The target is an SGNH/GDSL hydrolase family protein from Nocardia.

Target sequence: MLGNTVRRLCATAAAVAMTAAGGAVTAAGEAGADPAPAGKELVALGDSFSANVWNIIEQETDCKRHGKTSWPMQLAGLMGVAEPDSMSNPSCPGAAIDSGPGWTLAQQAQRADKEGAFGPNTKVVTIQFGLNDKWGKSDQTLWNSLQDCVFNLALGCEANAVDEGRMPDYTGVSGSLMAKRMSNAITYIKYYAPNAHIVFVGYPEVFVPGSSTVCLSILGVAPFVNPRATAVVEYFDRIDQAQREAAQQLGIEFLDARALTAGHGLCSSQPWLNGVADPRADIDGLFFHPSTQGDSVVAHAIYDRYGH

Starting minibinder sequence: DEPLDFDDEEDINWFQDYFLEKYGLDFTKEQIKILMEQLAHGLGLKTKKQMRKLREKFLEKPFFDYFQ

Predicted starting complex, target first:
Amino acid sequence: MLGNTVRRLCATAAAVAMTAAGGAVTAAGEAGADPAPAGKELVALGDSFSANVWNIIEQETDCKRHGKTSWPMQLAGLMGVAEPDSMSNPSCPGAAIDSGPGWTLAQQAQRADKEGAFGPNTKVVTIQFGLNDKWGKSDQTLWNSLQDCVFNLALGCEANAVDEGRMPDYTGVSGSLMAKRMSNAITYIKYYAPNAHIVFVGYPEVFVPGSSTVCLSILGVAPFVNPRATAVVEYFDRIDQAQREAAQQLGIEFLDARALTAGHGLCSSQPWLNGVADPRADIDGLFFHPSTQGDSVVAHAIYDRYGH
Amino acid sequence: DEPLDFDDEEDINWFQDYFLEKYGLDFTKEQIKILMEQLAHGLGLKTKKQMRKLREKFLEKPFFDYFQ
């Protein structure tokens, strides 16, 4: 009998196989099985876009802190739930689907499971990942590309940046590969939380889709513009496409946060993301992450569809 | 300890020089003041000493690496 999330499925099947006779079967059927948890109404799995927390001075390695205005915490308020009794939130800055080391999707699901979060009462499971993974032949992550690609006006940030080791390999991003990398966790969640809406949450619009230009806002103007940044925008576009396709293949919901936040990217006239040194920024969230308003839009969209 | 001073020229110059040297980003002093206000609010900083310790954190790990 195994004590981890994966091993509980195996133990259940083995216990059933031992029941051969009528009345005596009840005693044998209880061997090695703990009572299934009732579950928590809300489980939020994700990266920095879910956690949206300032952690510079007091770095937490176990992902216990979350921004009070982050969309999962706003969603909890709308649903009337809270940690620890009715919500589990293991979301963590820098998290990836499976590009370890760190707090991957499977590790966050395992933490939620240890808290008793998956059960018949689980109503909503949110999942927000993809930007921080390694793809294709590159070991680069998106954030490593800021210095070597985005800020590099001389070399630009276009297709050749991948081979030069300055950008994630966006050509390796696909919905089928993303679904495959998520499938074990999704299968587990569906089995133990059979009444839950499982929602793959997209990323908000950061840059204009299909553009060759990256703009990082300061003071409400576009003080840093890289007009040769096709690789960055394509990476965002491909992650968004892959999330939609993966949700379809996995039979889970997709929340199109990029469409919900269209026109409110970093250099827009009314941004819902926080710029660096931008007086319009809502200072409760991380730089380049949702403002309170940007998080509110996502939280309300999930609540209206799935949280009643 | 002394309260935060967003007009502290040593802090302003330090951040201005830091971003120029580390990232090639040429922030104005006014933009640095706004950045210092954002950092103070987001991190709950109240004193000059806390701002100076924050500068040390950006020497240990580059500024943009904190927002992954």

All structures and binding effects described here are predicted by computation, and none has been measured in a laboratory.

Problem: What happens when the starting binder takes K22Y in helix 1, with Q38D and L43F in helix 2?

Solution: Predicted binding is essentially unchanged, so the start remains the running best. Binder Tyr22 keeps the backbone hydrogen bond to target Gln147. The shorter Asp38 still meets target Ile283 and Phe287, but loses Gln38's hydrogen bonds to the backbone of Ala277 and Asp278. Phe43 stays against target Trp54 and Ile57, trading Ile56 for Asn55. The swaps may be individually harmless or may offset one another.

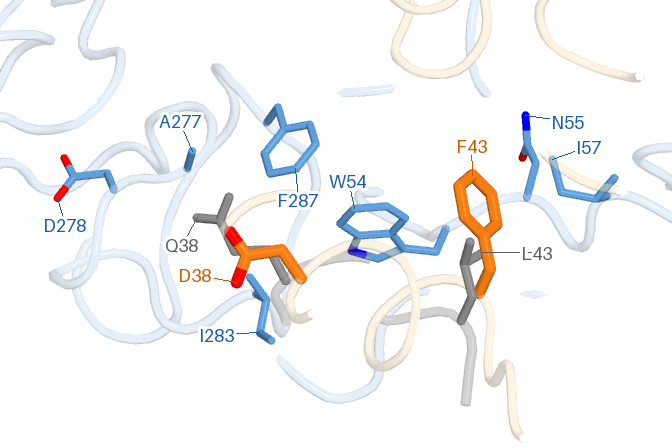
Q38D and L43F near target Trp54, Ile57, Ala277, Asp278 and Phe287, with old side chains gray, new ones orange and target residues blue. Only one of the repeated predictions is pictured each time, with dashes for its possible hydrogen bonds; a bond that most other predictions lack is treated as absent in the text.

Problem: How does a candidate with L43I in helix 2 and Y66F in helix 4 compare?

Solution: Predicted binding holds level, and neither swap is kept. Binder Ile43 covers target Trp54, Ile56 and Ile57 just as leucine does, and Phe66 rests on Ile56 like tyrosine. Both swaps preserve hydrophobic contact, which probably explains the tolerance.

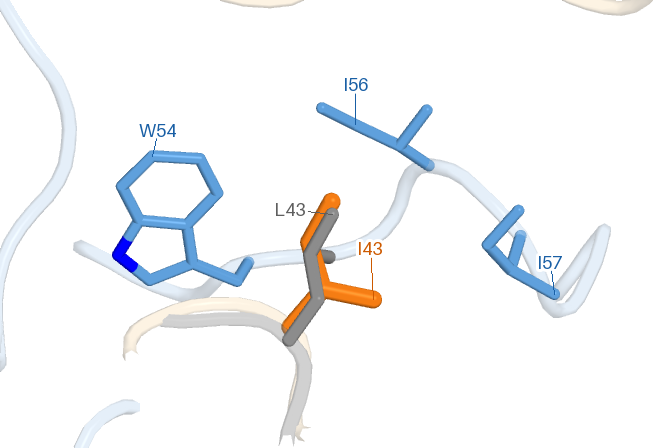
L43I beside target Trp54, Ile56 and Ile57.

Problem: What follows from L25F, in the loop after helix 1, together with L35F in helix 2?

Solution: There is no clear predicted gain or loss, and the start stays. Binder Phe25 adds target Ile218 and Leu219 to leucine's partners, Phe151 and Phe224. Phe35 keeps target Phe287 and adds Val276. However, the binder's hydrogen bonds to target Gln147 and Asp278 disappear, perhaps cancelling the wider hydrophobic coverage.

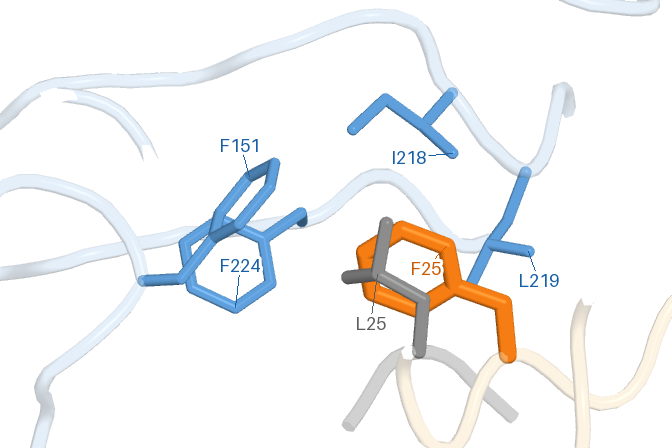
L25F among target Phe151, Ile218, Leu219 and Phe224.

Problem: Suppose helix 1 takes Y23D while helix 2 takes L35H and L39F. What is the effect?

Solution: The predicted loss is large, and the candidate is dropped. In the running best, binder Tyr23 lies against target Gln147 and Phe151, Leu35 against Phe287, and Leu39 against Trp54. The candidate cannot be placed reliably on the target. Charged or polar groups at hydrophobic contacts are a plausible cause, but no single swap can be blamed.

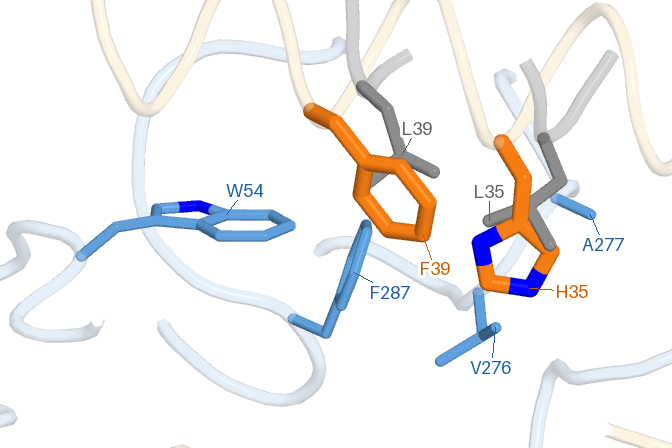
L35H and L39F with target Trp54, Val276, Ala277 and Phe287.

Problem: What does L39N do by itself in helix 2?

Solution: It is predicted to weaken binding greatly and is discarded. Binder Asn39 still touches target Trp54, as leucine does, although binder Phe67 loses target Ile56. A polar amide is probably a poor replacement for leucine beside this aromatic ring, even when the contact survives.

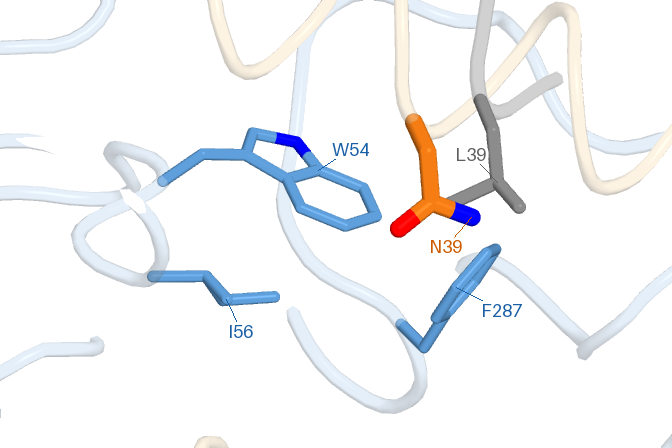
L39N near target Trp54, Ile56 and Phe287.

Problem: How does helix 4 respond to F64L, D65Q and F67L together?

Solution: Predicted binding is improved, and this candidate becomes the running best. Binder Leu64 keeps target Leu146 and Phe151 but releases Phe288. Gln65 hydrogen-bonds to target Asn144, where aspartate has no lasting partner. Leu67 retains target Leu286 and Phe287 while exchanging Trp54 and Ile56 for Trp143 and Phe288. Smaller side chains may seat the helix better, though the credit belongs to the swaps as a group.

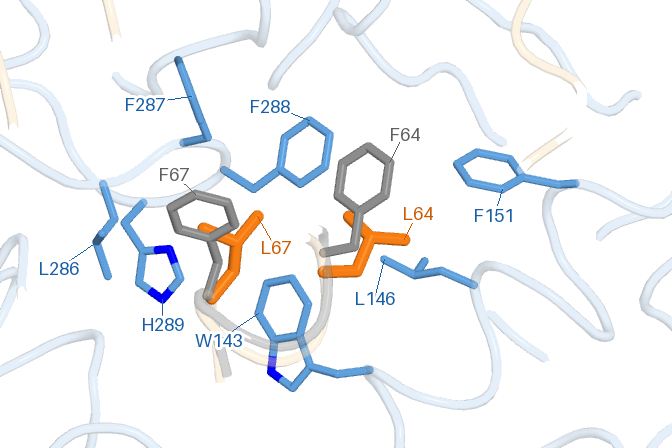
F67L and F64L among target Trp143, Leu146, Phe151 and Leu286 through His289.

Problem: With those swaps in place, what does L67Y do in helix 4?

Solution: It brings a large predicted loss, so leucine stays. Binder Tyr67 keeps target Trp143, Leu286 and Phe287, exchanges Phe288 for His289, and hydrogen-bonds to the backbone of Phe287. That bond apparently cannot compensate for fitting a bulkier, more polar side chain into this hydrophobic site.

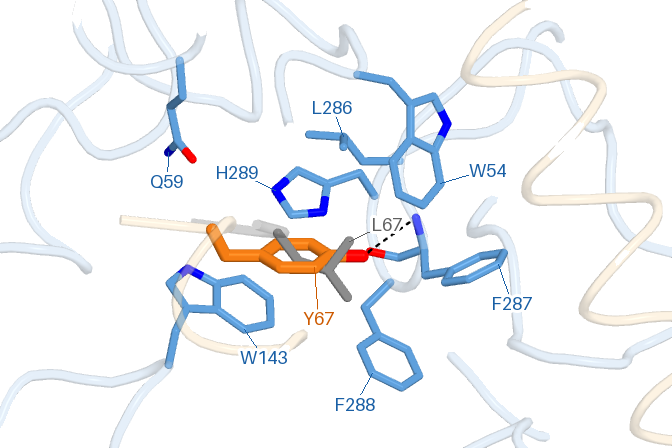
L67Y among target Trp143 and Leu286 through His289.

Problem: What is the effect of L45T, in the loop after helix 2?

Solution: Predicted binding is reduced, and the swap is set aside. Binder Leu45 leans on target Ile57, whereas threonine finds no consistent partner. Binder Leu43 also loses Ile57, and new contacts elsewhere do not make up the difference. The shorter, more polar side chain seems to leave this hydrophobic residue less well covered.

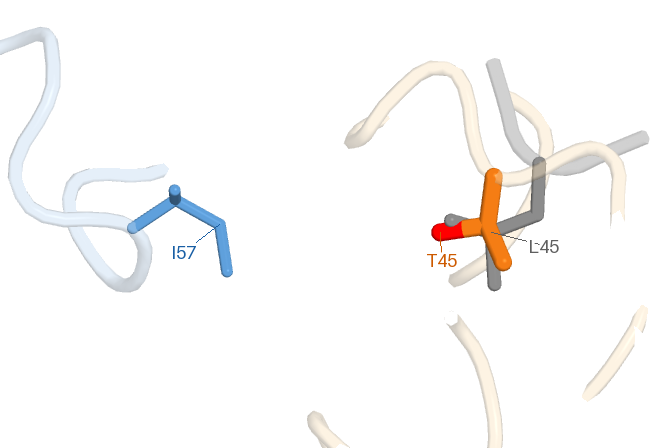
L45T beside target Ile57.

Problem: How does a charge reversal in helix 3, K57E, fare?

Solution: It is predicted to weaken binding sharply, so lysine remains. Binder Lys57 lies along the target's Ile57, which glutamate only grazes. Farther away, binder Gln65 loses its hydrogen bond to target Asn144. Lysine's longer hydrocarbon stem may suit the isoleucine better, though the contacts do not establish a role for charge.

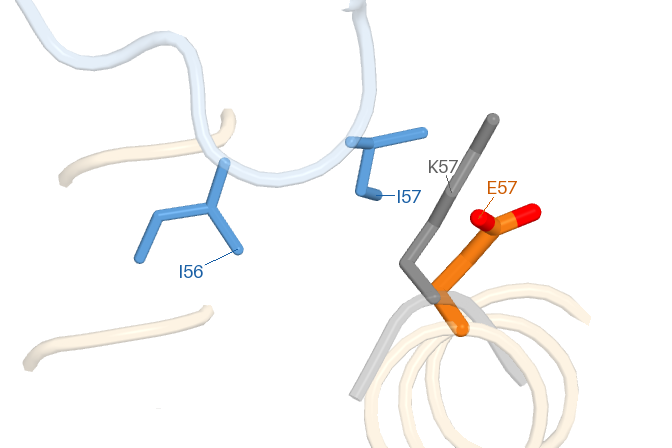
K57E near target Ile56 and Ile57.

Problem: What comes of combining F27H in the loop after helix 1, F58H in helix 3 and F63L in helix 4?

Solution: Predicted binding is greatly reduced, and the running best stands. Before the swaps, binder Phe27 meets target Ile218, Leu219 and Ala277, Phe58 brushes Ile56, and Phe63 meets Val276 and Phe287. Afterwards, no dependable bound arrangement emerges, so the contacts cannot show which replacement matters.

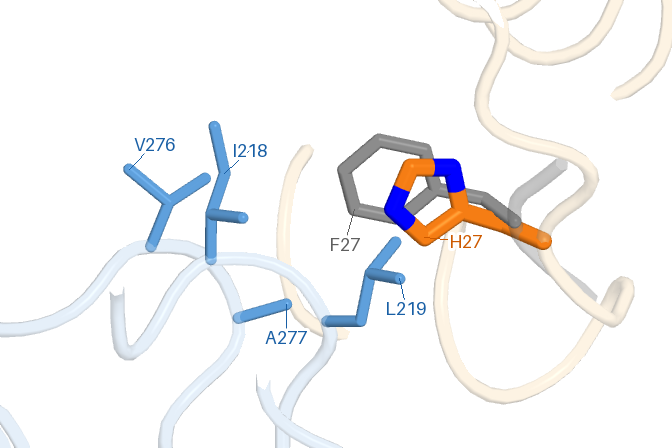
F27H near target Ile218, Leu219, Val276 and Ala277, with the candidate laid onto the earlier design's pose.

Problem: What about F27G in that same loop, paired with L43I in helix 2?

Solution: The pair is predicted to strengthen binding, and both swaps enter the running best. Binder Gly27 gives up phenylalanine's contacts and only skims target Leu219 and Gly220, but binder Phe19 and Ile32 now reach Leu219. Ile43 keeps target Trp54 and Ile56 while losing Ile57. Removing the ring may let neighbours close in on the target loop, although neither swap is tested alone.

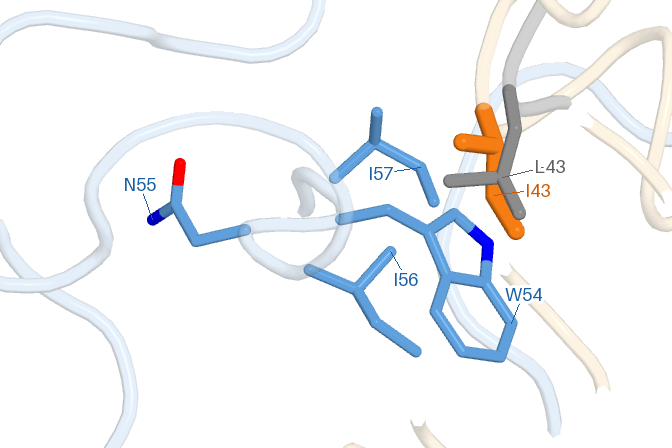
L43I beside target Trp54, Asn55, Ile56 and Ile57.

Problem: How does F58K in helix 3 affect the design?

Solution: A large predicted loss rules it out. Binder Phe58 now rests against target Ile56, and with lysine the complex has no trustworthy placement. The earlier candidate carrying histidine here behaves similarly. The hydrophobic ring may serve that contact, support the binder's own fold, or both.

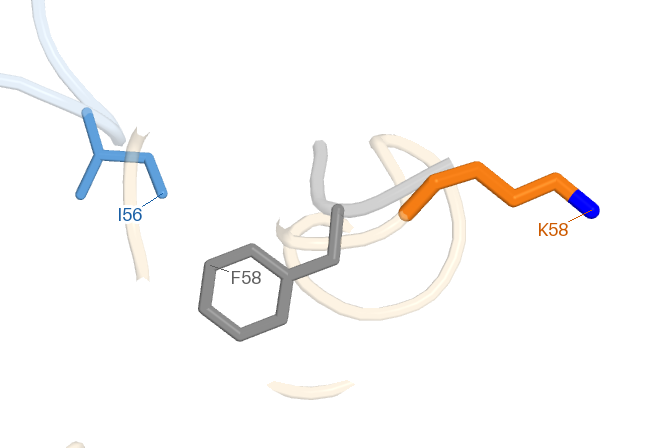
F58K near target Ile56, with the candidate laid onto the earlier design's pose.

Problem: What does Y66L do in helix 4?

Solution: It yields a predicted gain and joins the running best. Binder Tyr66 contacts target Trp54 and Ile56, while leucine keeps Ile56 and reaches Gln59 instead. Binder hydrogen bonds to target Gly220 and Asp284 vanish without erasing the benefit. Since phenylalanine makes no evident difference in an earlier combination, leucine's compact shape may matter more than removal of the hydroxyl.

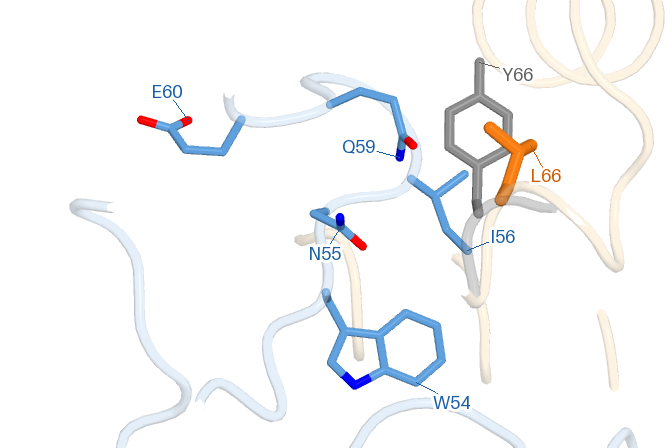
Y66L near target Trp54, Ile56 and Gln59.

Problem: What happens with F63L, in the same helix, on its own?

Solution: Predicted binding is much reduced, so phenylalanine is retained. Binder Phe63 spans target Val276 and Phe287, whereas leucine leaves both and merely brushes Gln147. Binder Leu25 also loses target Phe151 and Leu219. The ring's reach seems necessary here, and this swap could account for the loss in the earlier combination containing it.

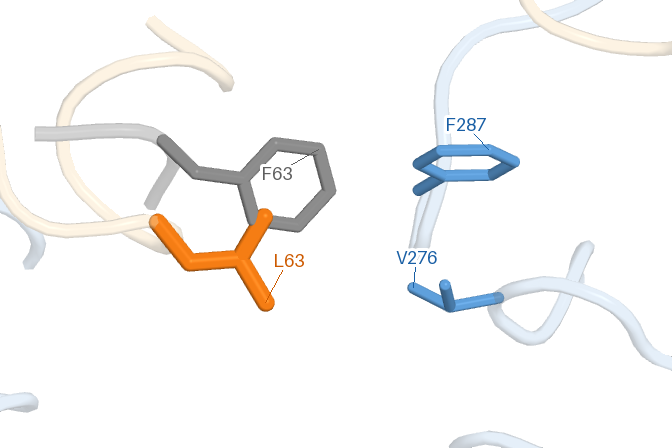
F63L with target Val276 and Phe287.

Problem: How does Q31M in helix 2 compare with the running best?

Solution: Predicted binding is about the same, and glutamine stays. Binder Gln31 touches target Gly220, and methionine extends to Leu219 and Ala277 as well. The contacts do not explain why this added hydrophobic coverage brings no benefit.

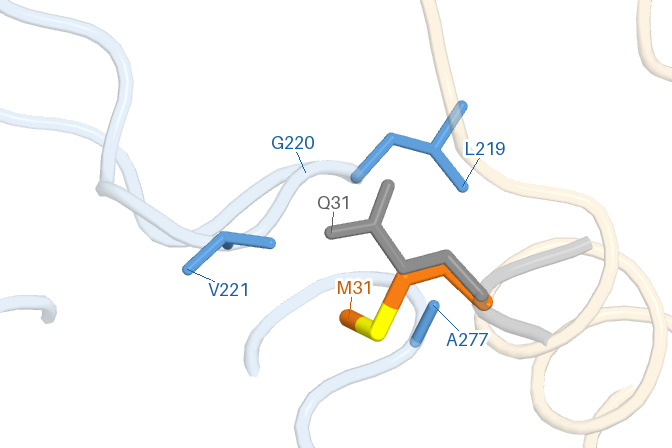
Q31M near target Leu219, Gly220, Val221 and Ala277.

Problem: What results from L25M in the loop after helix 1, with Q31I and G42A in helix 2?

Solution: Together they are predicted to weaken binding severely, and none is kept. In the running best, binder Leu25 sits among target Phe151, Ile218, Leu219 and Phe224, Gln31 meets Gly220, and Gly42 lightly contacts Trp54 and Ile283. The candidate's position on the target is too uncertain to trace the loss to any swap.

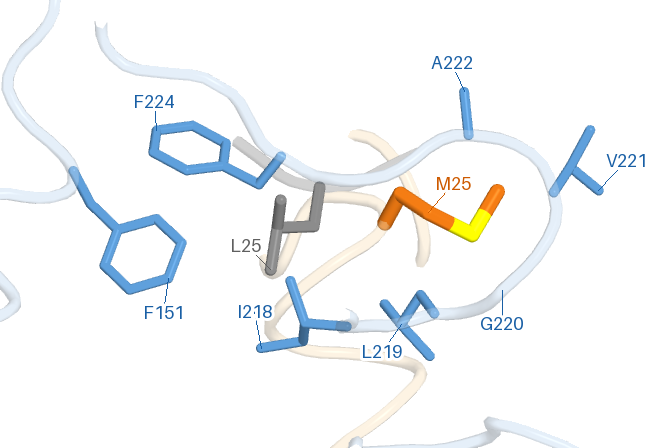
L25M near target Phe151, Ile218, Leu219 and Phe224, with the candidate laid onto the earlier design's pose.

Problem: What does G42I do alone in helix 2?

Solution: The result is a predicted loss, so glycine remains. Where binder Gly42 makes only light contact, isoleucine presses against target Trp54, Ile283, Gly285 and Phe287. Meanwhile, binder Lys22 loses target Gln147 and binder Lys57 loses target Ile57. The added bulk may shift the binder away from contacts elsewhere.

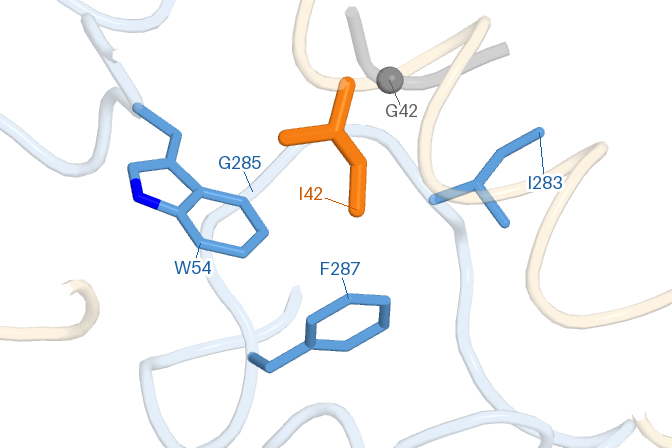
G42I among target Trp54, Ile283, Gly285 and Phe287.

The best design overall carries F27G, L43I, F64L, D65Q, Y66L and F67L. It shows a large predicted gain over the start, with a confidently modelled interface.

Final sequence: DEPLDFDDEEDINWFQDYFLEKYGLDGTKEQIKILMEQLAHGIGLKTKKQMRKLREKFLEKPFLQLLQ

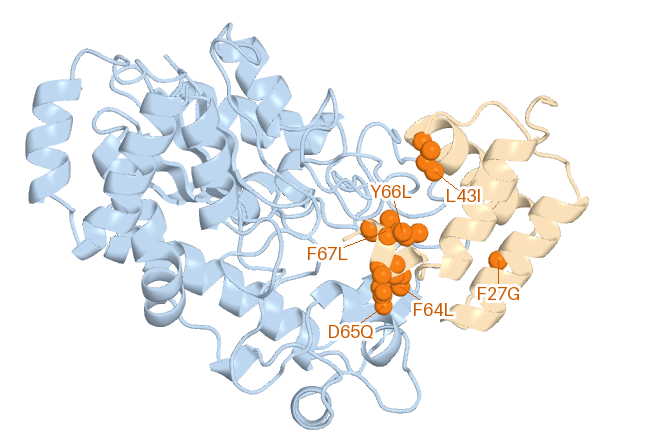
The final complex, with the target pale blue, the binder pale orange and side chains that differ from the start as orange spheres.

For this target, the predictions favor a mostly hydrophobic interface with carefully sized side chains. In binder helix 4, they favor aromatic Phe63 against target Val276 and Phe287, and leucines at 64, 66 and 67. Leu64 covers target Leu146, Phe151 and Phe288, Leu66 meets Ile56, and Leu67 sits among Trp143 and Leu286 through Phe288.

Elsewhere, the favored binder keeps hydrophobic residues at 35 and 39 against target Phe287, at 43 against Trp54, Ile56 and Ile57, and at 25 against Phe151, Ile218, Leu219 and Phe224. It also keeps Leu45, Lys57 and Phe58, with glycine at 42 and, on evidence from a paired swap, at 27. Binder Gln38 and Gln68 supply hydrogen bonds, to the backbone of target Ala277 and Asp278 and to Ser48 and Gly94 respectively.

The predictions disfavor polar replacements at binder positions 39, 45 and 58, glutamate at 57, leucine at 63, tyrosine at 67 and added bulk at 42. An extra contact or hydrogen bond is not by itself a sign of stronger predicted binding.